The target is a nuclear transport factor 2 family protein from an unclassified Novosphingobium.

Target sequence: MIGAKRDSVCGRRYSGGNTKGERLMPVTTEDYVAIADHLARYCWHVDEGNEEGWIALWAEDAVFAGVTPEPVQGREALRQIVRMGQASGPGKTRHVAANLMCDYQGGRDRVHASYYNYVTNWADGAKMTVMAMSKAQLVRSGEGWLIQRQDSAMLVA

Starting antibody Fv, with heavy (HC) and light (LC) chains each numbered sequentially: VH: QVQLVQSGAEVVKPGASVKVSCKASGYKFLMYPIHWVRQAPGQGLEWIGSIFFGFLPTNYAQKFQGRATLTVDTSISTAYMELSRLRSDDTAVYYCTRADIFADRTIDVWGKGTTVTVSS VL: DIVMTQTPLSLSVTPGQPASISCKSSQSLLDSDGDDYLSWYLQKPGQSPQSLIYKVSNRASGVPDRFSGSGSGTDFTLKISRVEAEDVGVYYCGQLDGLRLTFGSGTKVEIK

Predicted starting complex, target first:
């Protein structure tokens, strides 16, 4: 861990609040890496059809919204996201979560994450099919994290 | 008001191709798959295939694999079904439909149908 | 592909009497969420098909309560408690397995 030693003192303890008056703090390096890994597992599980691995990344009462007609609520309903991807060709879709920003939301047990979801399809040549801007609320669960809610908005022409 | 408006009747010769359009309105086109279903005179409903824009390759019934091509133009919320190498037994009414694959897993909107007649 | 078998192929009913249509699937339609996913559609003479029942027993919008669906696993039934003249047409069961769809052969309902 290079460089972070001295430059990290610039206002790191306090950065201001969000529109609700809560303090927003960039997460620690350790929590950032854990959440980045969590989102990487999200992408691998959804792309490989691993329903159990994918739903385990979410809180029991989690919500997936913004790219479905209605919000998808609860772990069991979230299986449909994986099944949709597999119906047209297992292994032909790749999700990438990129440009991750994470801030603590009112303490160290809740994180607001922002990232792009970049999706390609390889069934008939290489095609980018979706670019979405995603915002997630994550909650600490033991030594790990769970996604409580993800809201996504697709970029459209 | 959710609507699927299909193109008009077609009369075509054996061996030719036909392309039927289906314009969607009243909902977010990208969020629902379109299924194509046909019905020959006096016969039942027969699934041709489905397309779900933005995510996945198309799906076809085995009978239509290699002859049917499903596409969309998202700028005008329109789906297309093209059927090639037409035979007399392809004479049918062709329906576009909208499916809800998350909550209800059913066809919830039907187009009015497009009659395709294959005649020498 | 899941094969859907309907019986009877046709049904002639005295007005005001009940009707019952059977649909059997070649494999279970029970999902891991505990629900069965089976739909019924009605095609009235000269019209496109319309949604009637989804998820075995849920009536689509505007469908009268004389229509009811039941069943589980591989065996499903549509009942009309009192057949009316407007109920004439061909009834189809269908299932949507992700992005693939299959239908039964249809049951024609007529008034005696």

Every structure and binding outcome here is a prediction, with no measurement behind it.

Problem: HC Leu30 contacts target Met154 and Val156, HC Leu56 target Met84 and Gly85, and HC Phe102 target Thr68, Gln80, Ile81 and Met84. LC Leu99 grazes target Met84. Do HC p.Leu30Tyr, p.Leu56Val and p.Phe102Gln with LC p.Leu99Phe reduce predicted affinity?

Solution: Yes, it seems to fall sharply, and no reliable pose emerges. Trading a well-packed ring for polar glutamine may be costly, but no mutation is tested alone. The starting design remains the parent, the best so far.

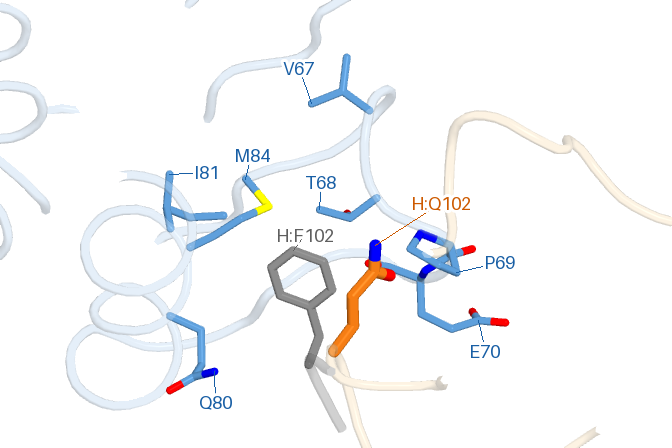
HC p.Phe102Gln on the parent's pose near target Thr68, Gln80, Ile81 and Met84, with the old side chain gray, the new orange and the target blue. Throughout, dashed lines are the polar contacts of just the one model drawn; only those that persist from model to model count as bonds in the text.

Problem: HC Asn59 hydrogen-bonds to target Ser88. Could HC p.Asn59Ile boost predicted affinity?

Solution: No, it likely reduces binding, so the parent stays. Isoleucine lies against target Ala87 and Ser88, but its hydrocarbon side chain apparently cannot compensate for the lost hydrogen bond.

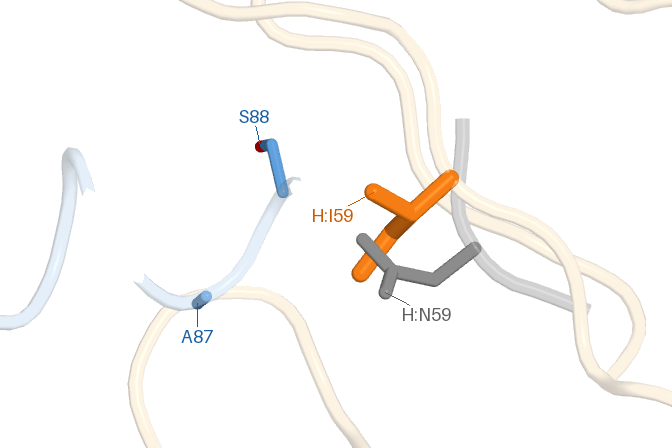
HC p.Asn59Ile beside target Ala87 and Ser88.

Problem: HC Tyr32 rests on target Pro69, and HC Gly54 skims target Thr129 and Val130. LC Asp31 forms a salt bridge with target Arg83 near target Glu76, which LC Asp33 brushes. Do HC p.Tyr32Leu and p.Gly54Lys with LC p.Asp31Glu and p.Asp33Tyr strengthen modelled binding?

Solution: No, it gets much weaker, and the parent stays. Without a trustworthy pose, contacts cannot identify the cause.

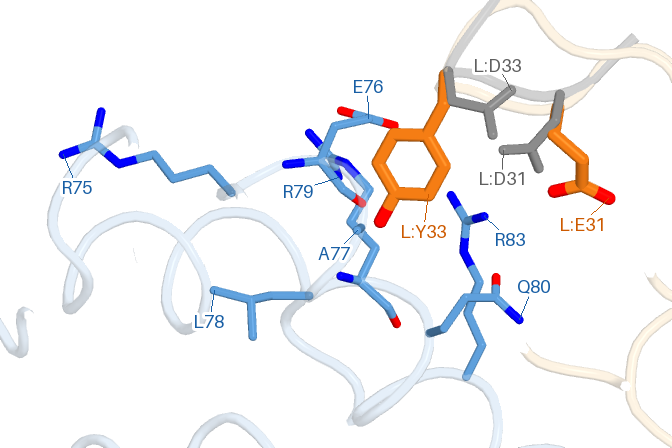
LC p.Asp31Glu and p.Asp33Tyr on the parent's pose near target Glu76 and Arg83.

Problem: Say we engineer HC p.Gly54Ala alone, where glycine hardly reaches target Thr129 and Val130. Predicted gain, loss, or no real change?

Solution: No real change, so glycine stays. Alanine only grazes target Val130 and Met154, probably burying too little surface to matter.

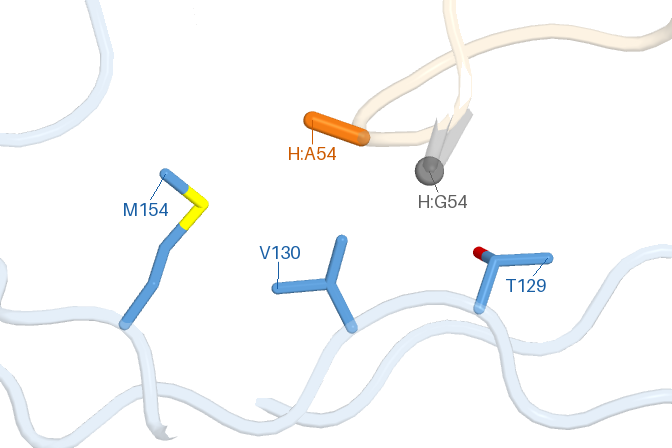
HC p.Gly54Ala near target Thr129, Val130 and Met154.

Problem: HC Pro57 sits against target Ser88, Asn121 and Ala123. Does HC p.Pro57Met reduce predicted affinity?

Solution: No, it seems to rise greatly, and this becomes the parent. The pose shifts: methionine reaches target Met84, Gly85 and Thr93, while HC Phe55 gains target Phe64 and Thr68, and HC Ile51 gains target Met128. Replacing rigid proline with a long, flexible hydrophobic residue plausibly lets the CDR-H2 loop settle against more nonpolar surface.

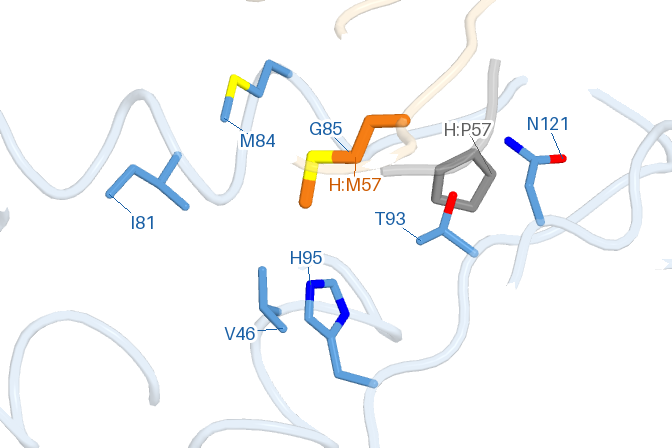
HC p.Pro57Met, with the old binder laid onto the new pose, near target Met84, Gly85 and Thr93.

Problem: HC Leu30, Ile51 and Arg105 contact target Met154, Met128 and Gln80 respectively, and HC Thr58 hydrogen-bonds to target Asn121. Could HC p.Leu30Met, p.Ile51Tyr, p.Thr58Ile and p.Arg105Trp boost predicted affinity?

Solution: No, binding likely drops steeply, and the parent stays. No dependable pose is found. Added bulk or the lost threonine hydroxyl could contribute, but their effects cannot be separated.

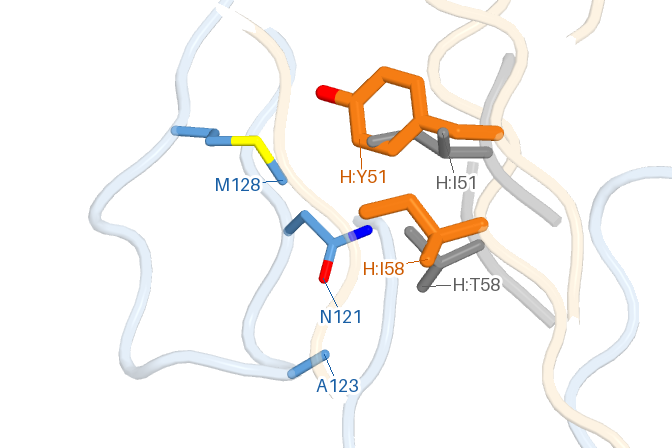
HC p.Thr58Ile and p.Ile51Tyr on the parent's pose near target Asn121, Ala123 and Met128.

Problem: HC Gly54 now just brushes target Met154. Does HC p.Gly54Tyr strengthen modelled binding?

Solution: No, it stays about the same, and glycine is kept. The ring meets target Val67 and Met154, so there seems to be room here, with little reward for filling it.

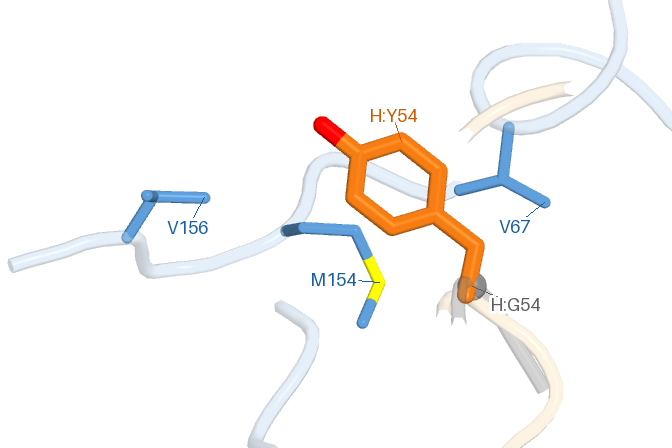
HC p.Gly54Tyr near target Val67, Met154 and Val156.

Problem: HC Phe55 nestles among target Phe64, Val67, Thr68, Ile81 and Met84. Say we introduce HC p.Phe55Leu. Predicted gain, loss, or no real change?

Solution: No real change, and phenylalanine stays. Leucine gives up target Thr68 and Ile81 but holds the other three, suggesting that hydrophobic character matters more than aromaticity.

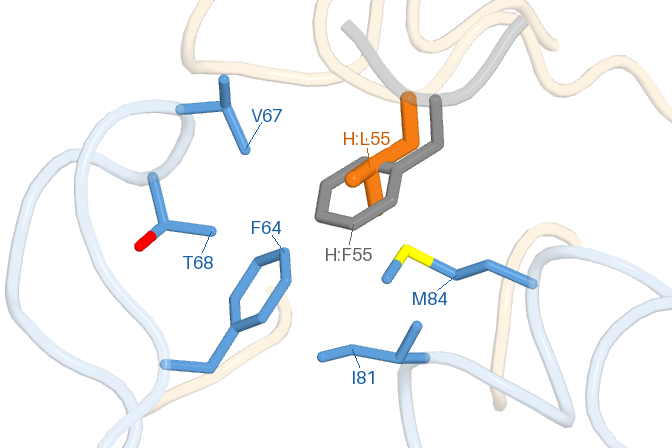
HC p.Phe55Leu among target Phe64, Val67, Thr68, Ile81 and Met84.

Problem: HC Arg105 leans on target Gln80, close to the like charge of target Arg83, and LC Asp33 grazes target Glu76. Do HC p.Arg105Trp and LC p.Asp33His reduce predicted affinity?

Solution: Yes, it seems to fall sharply, with no credible pose, and the parent stays. Removing potential charge repulsion is apparently not enough. Both designs carrying this tryptophan fare badly, though it never appears alone.

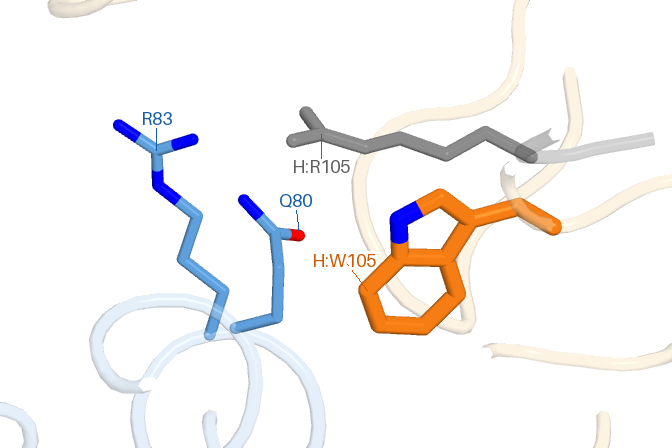
HC p.Arg105Trp on the parent's pose near target Gln80 and Arg83.

Problem: HC Phe53 contacts target Val130 and Met154, while HC Asp100 has no stable partner. Could HC p.Phe53Arg and p.Asp100Asn boost predicted affinity?

Solution: Yes, they likely boost binding, and both enter the parent. Arginine lies along target Met128 and hydrogen-bonds to the backbone of target Thr129. Asparagine hydrogen-bonds to target Glu70, which aspartate would tend to repel. Either or both could explain the gain.

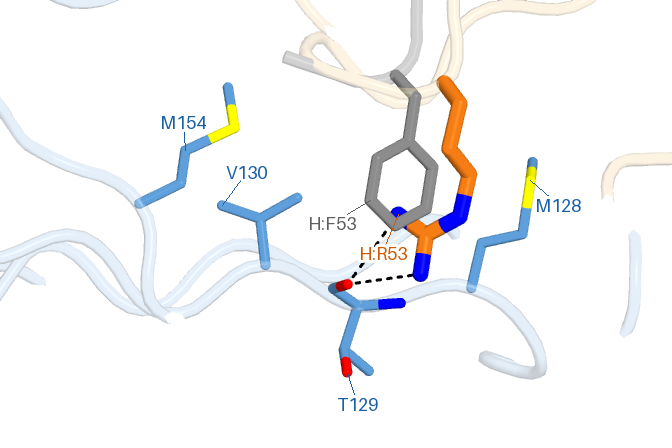
HC p.Phe53Arg near target Met128, Thr129, Val130 and Met154.

Problem: HC Phe52 and Met57 both press on target Met84, and the methionine also meets target Gly85. Do HC p.Phe52Val and p.Met57Leu strengthen modelled binding?

Solution: No, it gets much weaker, and the parent stays. Both still reach target Met84, but HC Arg53 loses its backbone partner and HC Phe55 leaves target Phe64. The shorter, branched side chains may seat the loop less well.

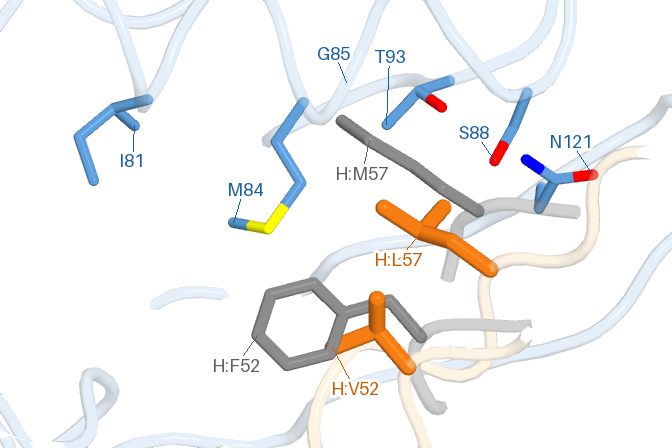
HC p.Met57Leu and p.Phe52Val near target Met84, Gly85 and Ser88.

Problem: HC Phe52 contacts target Met84, and HC Arg53 engages target Met128 and Thr129. Say we make HC p.Phe52Leu and p.Arg53Leu. Predicted gain, loss, or no real change?

Solution: A large loss, so the parent stays. HC Leu52 still meets target Met84, but HC Leu53 finds no steady partner, and HC Asn100 loses its hydrogen bond. Losing the ring, the arginine's hydrogen bond, or both may be responsible.

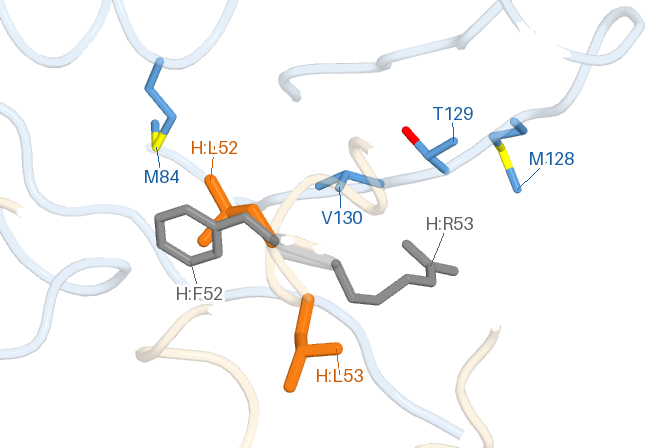
HC p.Arg53Leu and p.Phe52Leu near target Met84, Met128 and Thr129.

Problem: HC Leu56 spans target Val119 to Asn121 and Met128 to Val130, with a backbone hydrogen bond to Asn121. HC Tyr32 touches target Pro69, LC Asp31 pairs with target Arg83, and LC Arg100 touches target Ala87. Do HC p.Tyr32Val and p.Leu56Met with LC p.Asp31Ser and p.Arg100His reduce predicted affinity?

Solution: Yes, it seems to drop greatly, and the parent stays. Valine keeps target Pro69, but methionine retains only target Thr129. Serine trades the salt bridge for a hydrogen bond to target Glu76, and histidine makes no lasting contact. Lost strand packing and charge pairing are both plausible causes.

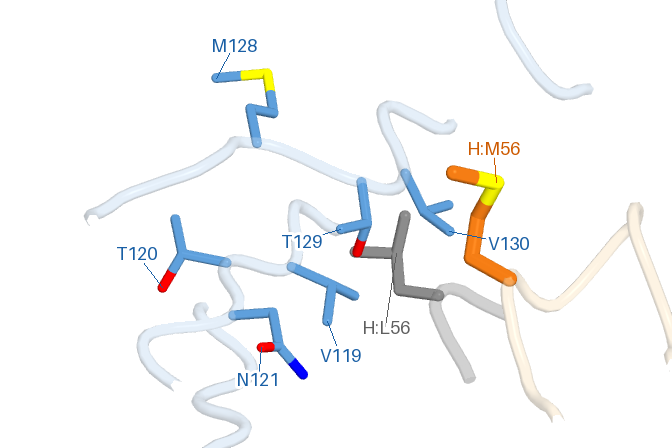
HC p.Leu56Met near target Val119, Asn121, Met128, Thr129 and Val130.

Problem: HC Leu56 covers those same target strands. HC Phe52 and LC Leu99 contact target Met84, which LC Gly98 scarcely reaches. Could HC p.Phe52Tyr and p.Leu56Val with LC p.Gly98Val and p.Leu99Asn boost predicted affinity?

Solution: Yes, they likely boost binding, and all four are kept. Tyrosine and asparagine maintain contact with target Met84, and HC Val56 preserves most strand contacts and the backbone bond. LC Val98 adds packing against target Arg83 and Met84, a plausible but unisolated source of the gain. HC p.Leu56Val also appears in the first design, so its value may depend on context.

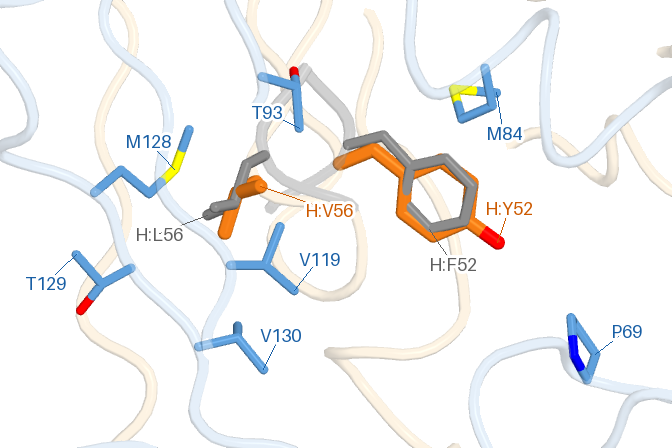
HC p.Leu56Val and p.Phe52Tyr near target Met84, Val119, Met128 and Val130.

This design is the best overall, predicted to bind far better than the start. It carries HC p.Phe52Tyr, p.Phe53Arg, p.Leu56Val, p.Pro57Met and p.Asp100Asn, with LC p.Gly98Val and p.Leu99Asn.

Final sequence: VH: QVQLVQSGAEVVKPGASVKVSCKASGYKFLMYPIHWVRQAPGQGLEWIGSIYRGFVMTNYAQKFQGRATLTVDTSISTAYMELSRLRSDDTAVYYCTRANIFADRTIDVWGKGTTVTVSS VL: DIVMTQTPLSLSVTPGQPASISCKSSQSLLDSDGDDYLSWYLQKPGQSPQSLIYKVSNRASGVPDRFSGSGSGTDFTLKISRVEAEDVGVYYCGQLDVNRLTFGSGTKVEIK

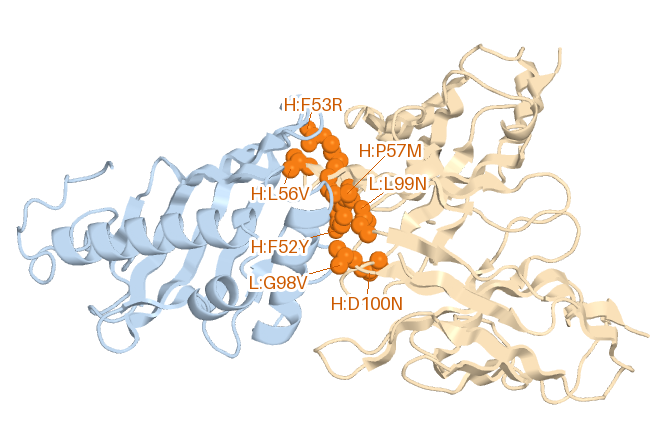
The final complex, with the target pale blue, the binder pale orange and mutated side chains as orange spheres.

The predictions favor a largely hydrophobic cluster around target Met84: an aromatic ring at HC 52, phenylalanine or leucine at HC 55, Ile101 and Phe102 in the HC, and valine at LC 98. Methionine at HC 57 has the clearest support, since it brings a large predicted gain on its own. Against the target's strands, they favor valine or leucine at HC 56 and an arginine at HC 53 that reaches the Thr129 backbone.

Polar partners complete the modelled interface, with HC Asn59 near target Ala87 and Ser88, and LC Asp31 paired with target Arg83. Enlarging HC 54 to alanine or tyrosine offers little. The predictions discourage isoleucine at HC 59 and, less certainly because the mutations come in groups, aliphatic residues at HC 52, leucine at HC 53 or 57, methionine at HC 56, glutamine at HC 102 and tryptophan at HC 105.